# Nanobody replacements against mRNA interferase YafQ

The target was mRNA interferase YafQ from Bacteroidota: MFEVVFTGTFKKDYKRCIKHRLGISALDELIKQLEKTGTVPRTNKPHLLSGNLSGYWECHVKPDWLLIWLKDETNKVITLVGTGTHFDLFR

The starting nanobody, numbered sequentially along its chain, was: QLQLVESGGGLVQAGGSMRLSCAASGTIENWAIGWHRQAPGKQRELVAKILFDITEYDDSVKGRFTISRDNTKNTVYLQMNSLKVEDTAVYYCAAARGLSSPPAYWGQGTQVTVSS

The predicted pose of the binder on its target:
Amino acid sequence: MFEVVFTGTFKKDYKRCIKHRLGISALDELIKQLEKTGTVPRTNKPHLLSGNLSGYWECHVKPDWLLIWLKDETNKVITLVGTGTHFDLFR
Amino acid sequence: QLQLVESGGGLVQAGGSMRLSCAASGTIENWAIGWHRQAPGKQRELVAKILFDITEYDDSVKGRFTISRDNTKNTVYLQMNSLKVEDTAVYYCAAARGLSSPPAYWGQGTQVTVSS
């Protein structure tokens, strides 16, 4: 089981998802799975990012809705760093 | 594991006010905290919830109840104003991993009785 920590950026992104009615239940389910196992289902296409975000994980909450996190396997901590469309996250 | 303890319930006259407190055994900053209530013979229903600075209320209490939190004390409050007899219930504090997730942890409940 992992501790889940939210960044300030993630809190802002979460609020934006609520405001835009993106169906937050899909995101909340993935957060719960990250807490339980430190992973998300294969169908959400989890993968490591490269470049400026090397070492960060990304998955698809929905086809154009991304979730980005850091995993500390040693201390069992998941840090949620961002969520939203590709445009909102990578402008 | 998070433990939740409610306090502040009791008997209050209709039209009166009461504040409930939910003290947590650990940090609540990233938990969605909600107040639920169960009147005799009724299903438990959500009253209000808070995550970060996002608040949501049941329509029956909107404008009368205010949920708030103090992260430094790991405590969530429910300020109940303009109380009605139909607000009589056992009030439970609950913690969930998101605004749409079912609660993972529940308190023991505190009785609120509104007399006419």

All structures and binding effects were computed rather than measured, and may be mistaken.

1. F52W+D53R was a large predicted loss for binding. In the binder's CDR2, Phe52 had rested against target Phe6, Lys11 and Tyr14, while Asp53 formed a salt bridge with target Lys15. The variant could not be placed reliably. Arginine may have repelled Lys15, but the two replacements were not separated, and the starting design remained the parent sequence.

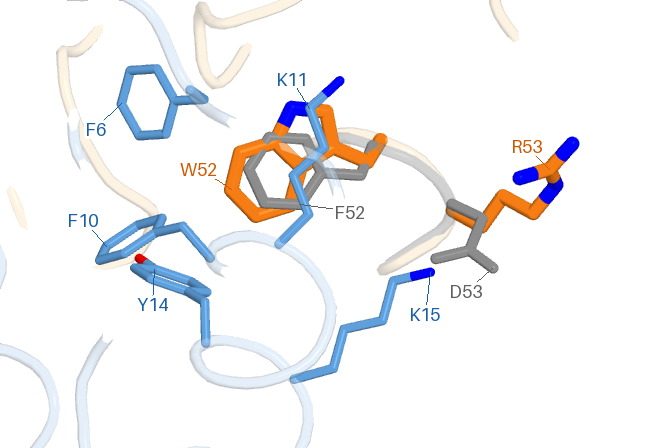
F52W+D53R near target Phe6, Lys11, Tyr14 and Lys15, with old side chains gray, new ones orange and target residues blue. In every panel, a dashed line is a polar contact in that particular model; only those that persist from model to model count as bonds in the text.

2. Versus the parent sequence, W31Y+I54V+G98F was predicted to bind about equally well. In CDR3, Phe98 reached target Phe6, Asp28, Ile31 and Lys32, but neighboring Leu99 lost its backbone hydrogen bonds to target Tyr14 and Asp28. Binder Ser100 gained a hydrogen bond to Asp28, Val54 traded target Tyr14 for Ile18, and Tyr31 made no lasting contact. Gains and losses may have cancelled, and nothing was kept.

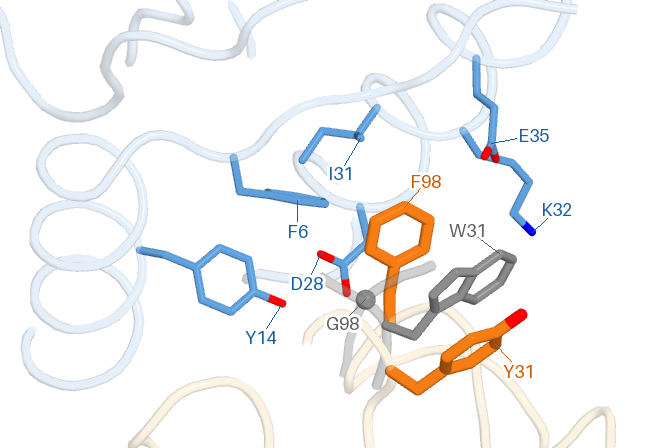
G98F and W31Y with target Phe6, Asp28, Ile31, Lys32 and Glu35.

3. E29D+F52E+R97I pushed predicted binding sharply downward and was dropped. Binder Glu29 and Arg97 had formed salt bridges with target Lys11 and Glu35, respectively. No dependable complex emerged, but losing the arginine's charge and putting a carboxylate against target Phe6 and Tyr14 were both plausible costs.

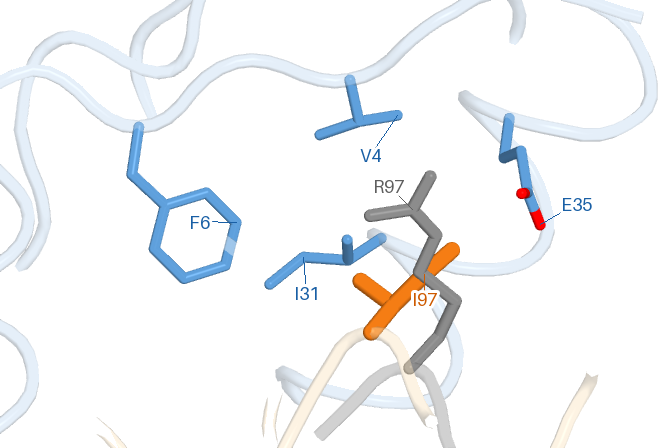
R97I beside target Val4, Phe6, Ile31 and Glu35.

4. On this prediction, L51M+D53A+R97Y made binding weaker, so it was set aside. It removed the charged partners of target Lys15 and Glu35 and altered the leucine lying against target Tyr14. The new arrangement was uncertain, and no single replacement could be blamed.

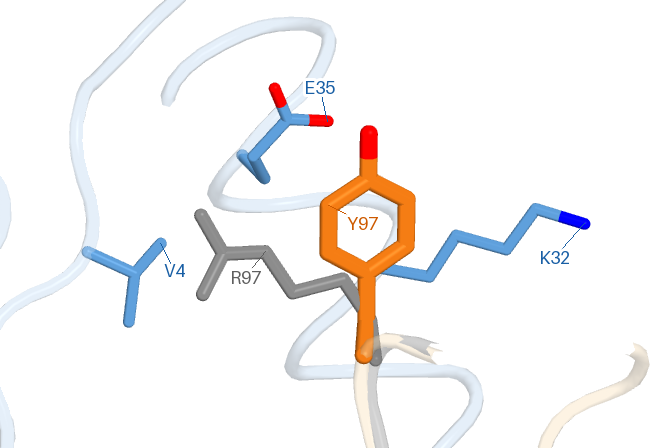
R97Y beside target Val4, Lys32 and Glu35.

5. When the binder took on F52Y+R97N, the result was a large loss of predicted binding. Tyrosine added a hydroxyl near target Phe6 and Tyr14, and the short, neutral asparagine could not reproduce the salt bridge to target Glu35. Either might have hurt, though there was no trustworthy pose to inspect. The parent sequence stood.

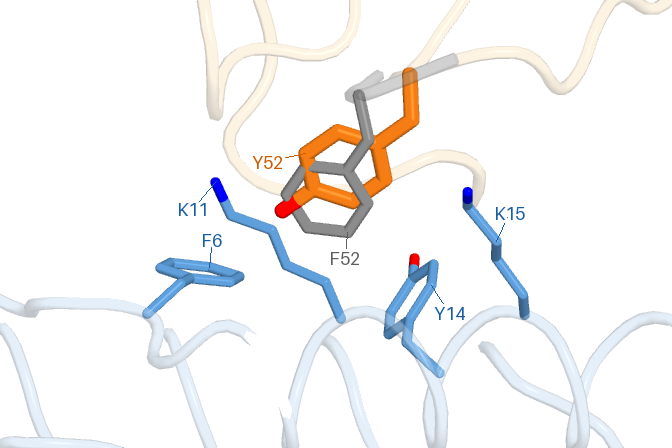
F52Y among target Phe6, Lys11, Tyr14 and Lys15.

6. S100V was a loss for modelled binding and was not kept. Binder Ser100 had sat against target Ser25, with its backbone hydrogen-bonded to target Asp28. Valine's branched side chain may have disfavored that loop shape, although the variant's placement was too uncertain to tell.

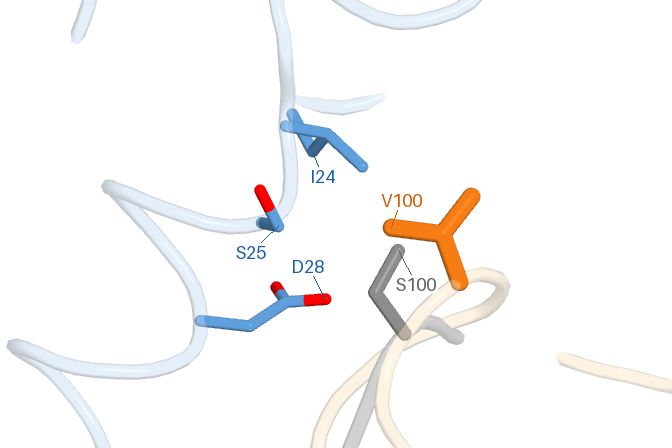
S100V near target Ile24, Ser25 and Asp28.

7. Compared with the parent sequence, E29T+L51V+F52Q was expected to bind far worse, and it was discarded. It removed the acid paired with target Lys11, shortened a contact to target Tyr14 and made binder position 52 polar. No reliable pose resulted, but the outcome was consistent with that position needing an aromatic ring.

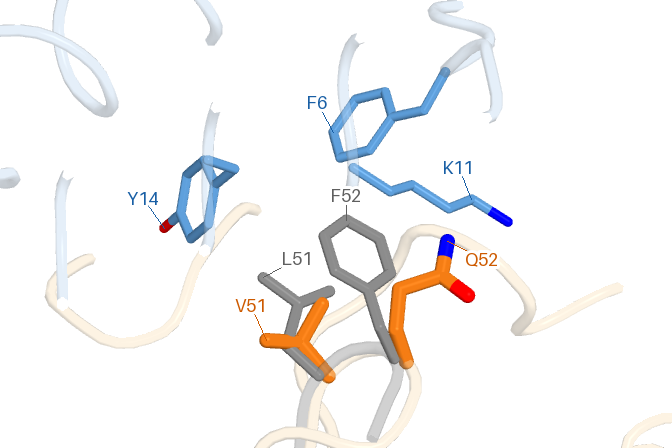
F52Q and L51V overlaid on the earlier design's pose, with target Phe6, Lys11 and Tyr14.

8. S100G+S101L pushed computed binding strongly upward. Binder Ser101 had only grazed target Asp28, whereas Leu101 lay against Asp28 and Glu29 on the target helix. Gly100 gave up the packing on target Ser25 but kept the backbone hydrogen bond to Asp28. Glycine's flexibility, leucine's larger surface or both may have helped, and the variant became the parent sequence.

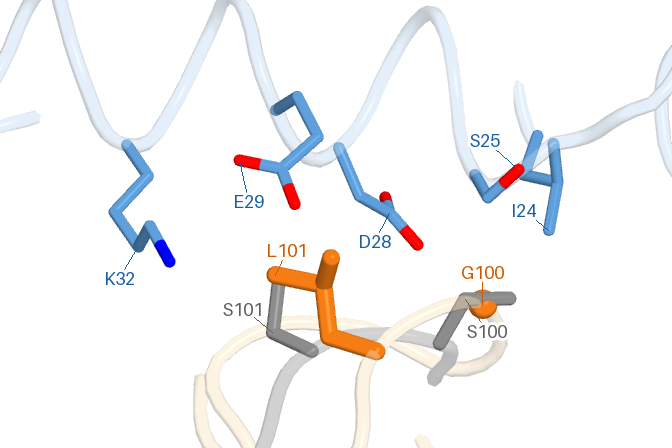
S100G+S101L with target Ser25, Asp28, Glu29 and Lys32.

9. As modelled, I54V+G98F+G100N made binding much weaker and was rejected. It gave no credible complex. Because I54V and G98F had appeared in the neutral second trial, suspicion fell on asparagine at position 100, where the binder's backbone had bonded to target Asp28. The parent sequence had changed since then, however.

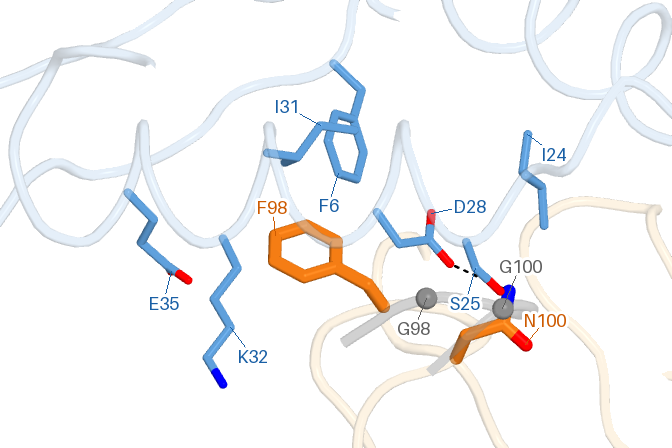
G100N and G98F with target Phe6, Ser25, Asp28, Ile31 and Lys32.

10. With L101D in the binder, the result was a severe predicted loss of binding, so leucine stayed. The new contacts were unresolved, but aspartate would have exchanged a nonpolar surface for a negative charge beside target Asp28 and Glu29, making repulsion a likely cause.

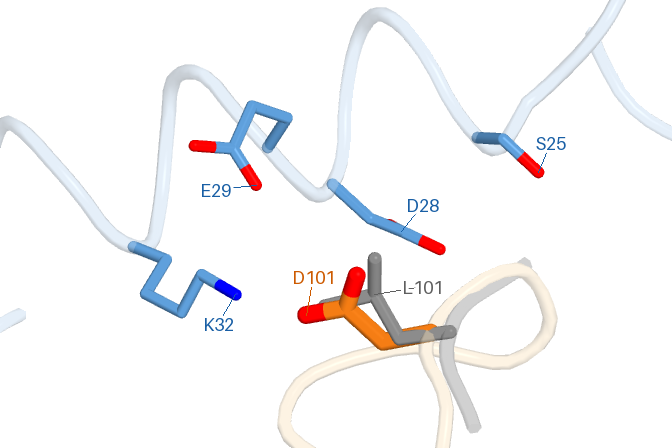
L101D near target Ser25, Asp28, Glu29 and Lys32.

11. D53E was binding-neutral in the prediction. The longer glutamate lost the salt bridge to target Lys15 and found no stable substitute, suggesting that this bridge contributed little, as is common for ion pairs exposed to water. The binder retained Asp53.

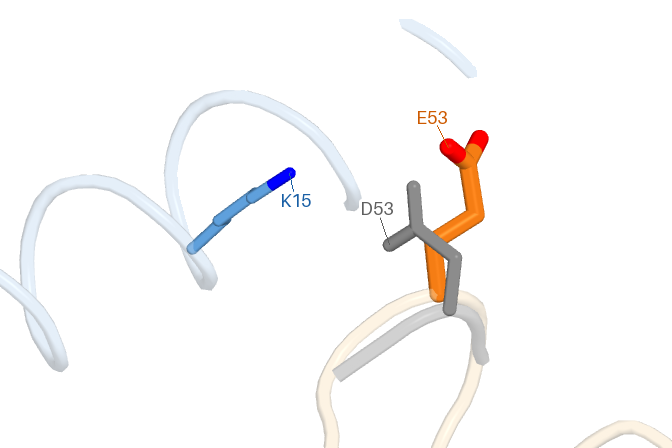
D53E beside target Lys15.

12. Versus the parent sequence, F52W was predicted to bind better and was carried forward. Tryptophan preserved the contacts with target Phe6, Lys11 and Tyr14 and also reached Phe10, probably filling this aromatic patch more completely. That pointed to D53R as the liability in the first trial, albeit in a different background.

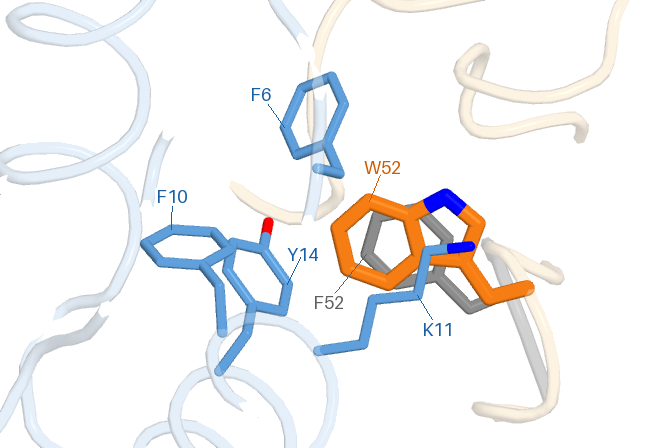
F52W among target Phe6, Phe10, Lys11 and Tyr14.

13. L99R+G100Y drove predicted binding far downward and was dropped. Arg99 still lay against target Tyr14 and Ile18 but lacked the backbone hydrogen bond to Tyr14, and binder Arg97 left target Lys32. Tyr100 added packing on target Ile24 and Ser25. A charge on a nonpolar patch, or the loss of glycine's flexibility, may have outweighed the added contact.

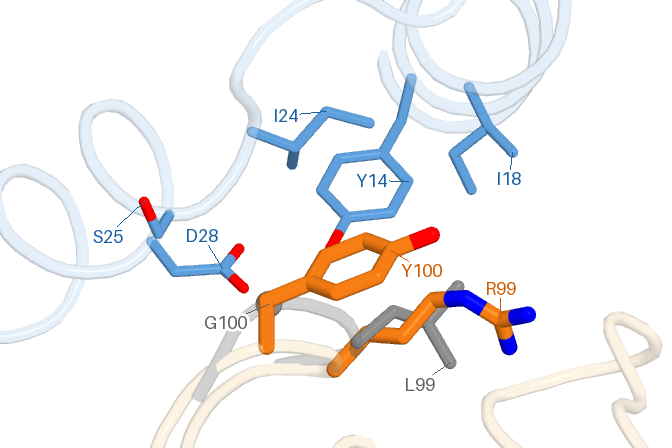
L99R+G100Y with target Tyr14, Ile18, Ile24, Ser25 and Asp28.

14. On this prediction, N30F+W52Y+G98F made binding far weaker. Phe30 lost the asparagine's contact with target Phe6, and Tyr52 no longer engaged target Phe10 or Tyr14. Binder Phe98 gained packing around target Ile31, but Asp53, Arg97 and Leu99 lost contacts with target Lys15, Lys32 and Ile18, respectively. The damage seemed widely spread, and the parent sequence was unchanged.

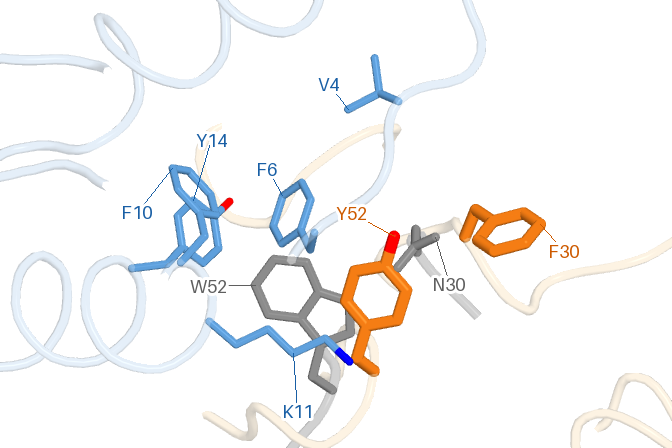
W52Y and N30F near target Val4, Phe6, Phe10, Lys11 and Tyr14.

15. Giving the binder G98A resulted in a loss of computed binding, and it was not adopted. Ala98 met target Asp28, and Gly100 gained a backbone hydrogen bond to target Ser25. However, binder Leu99 lost its bond to Asp28, while Arg97 and Leu101 both left target Lys32. A methyl group apparently added too little packing to repay the disturbance.

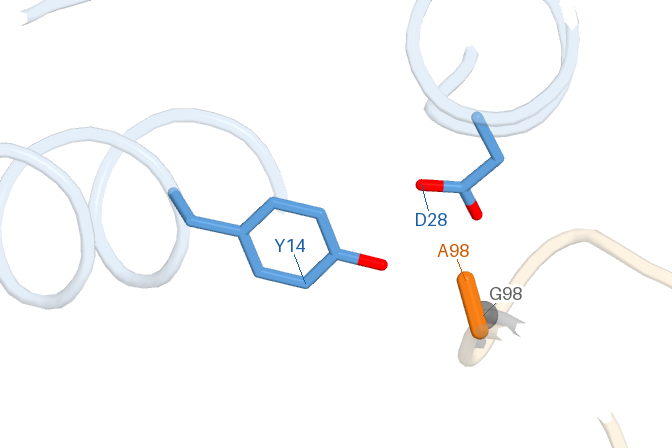
G98A beside target Tyr14 and Asp28.

16. E29A was neutral for predicted binding. Binder Glu29, originally paired with target Lys11, had no persistent partner by this stage, and alanine had none either. The parent sequence stayed as it was.

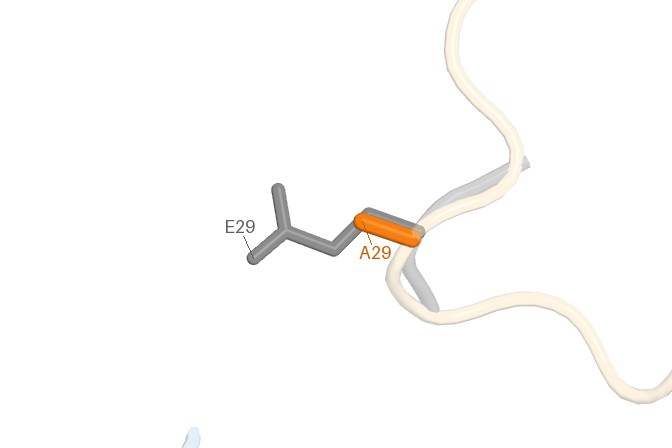
E29A on the binder, with no target residue near enough to draw.

17. Against the parent sequence, E29A+E56I+G98L was modelled to bind better, and all three replacements were kept. Leu98 nestled against target Phe6, Asp28 and Ile31, and binder Arg97 shifted from target Lys32 to Phe6 and Glu35. As with G98A, the binder's backbone gained the Gly100 bond to target Ser25 and lost the Leu99 bond to Asp28. Ala29 made no steady contact and Ile56 only brushed target Ile18, so leucine's nonpolar packing was the likeliest contributor, though it was never tested alone.

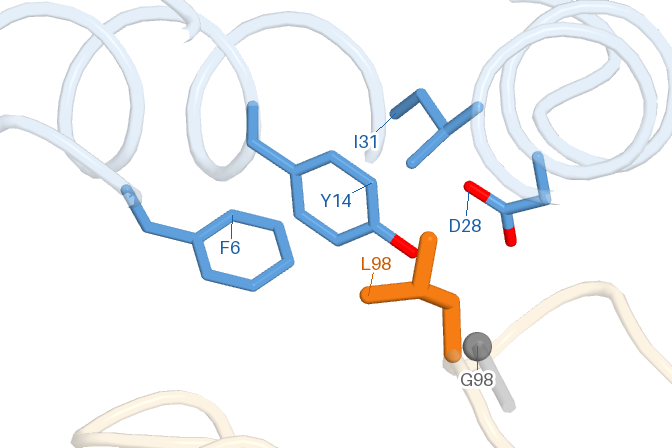
G98L among target Phe6, Tyr14, Asp28 and Ile31.

18. L51E+I54L+L101V sent expected binding steeply downward and was discarded. It put a charge next to target Tyr14, reshaped the side chain over Tyr14 and Lys15, and shortened the one spanning target Asp28, Glu29 and Lys32. Any of these could have spoiled the packing, but no convincing pose was available to distinguish them.

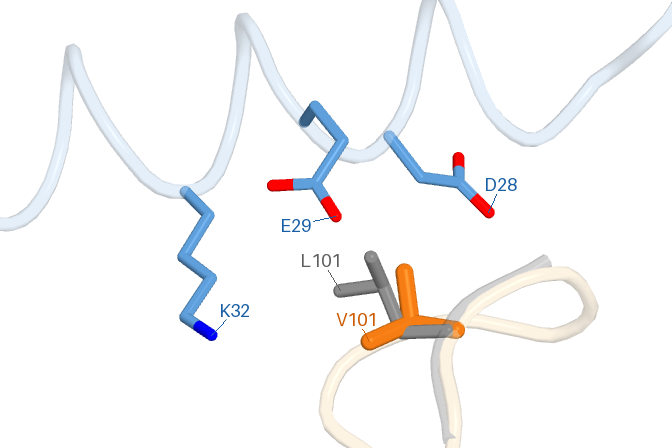
L101V overlaid on the earlier design's pose, with target Asp28, Glu29 and Lys32.

The best design came from trial 17 and carried E29A+F52W+E56I+G98L+S100G+S101L. It had a confidently modelled interface and was predicted to bind far better than the start.

Its sequence was: QLQLVESGGGLVQAGGSMRLSCAASGTIANWAIGWHRQAPGKQRELVAKILWDITIYDDSVKGRFTISRDNTKNTVYLQMNSLKVEDTAVYYCAAARLLGLPPAYWGQGTQVTVSS

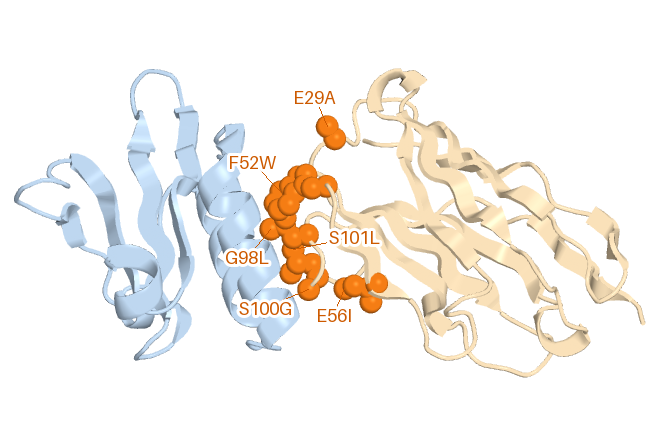
The final complex, with the target pale blue, the binder pale orange and side chains that differ from the start as orange spheres.

Overall, the predictions favored nonpolar packing from CDR2 and CDR3 onto the target's helices and the strand bearing Phe6. In CDR2 they preferred tryptophan at position 52, against target Phe6, Phe10, Lys11 and Tyr14, with binder Leu51 and Ile54 also covering Tyr14. In CDR3 they favored leucines at 98, 99 and 101 around a glycine at 100, with backbone hydrogen bonds to target Tyr14, Ser25 and Asp28. Binder Arg97, paired with target Glu35, appeared worth keeping, although it was only replaced alongside other residues. The binder's acid at 29 and its salt bridge from 53 seemed dispensable.

The predictions argued most directly against aspartate at binder position 101, valine at 100 and alanine at 98. Less certainly, because the replacements came in combinations, they disfavored charges at 51 or 99, arginine at 53, asparagine or tyrosine at 100, and glutamate, glutamine or tyrosine at 52.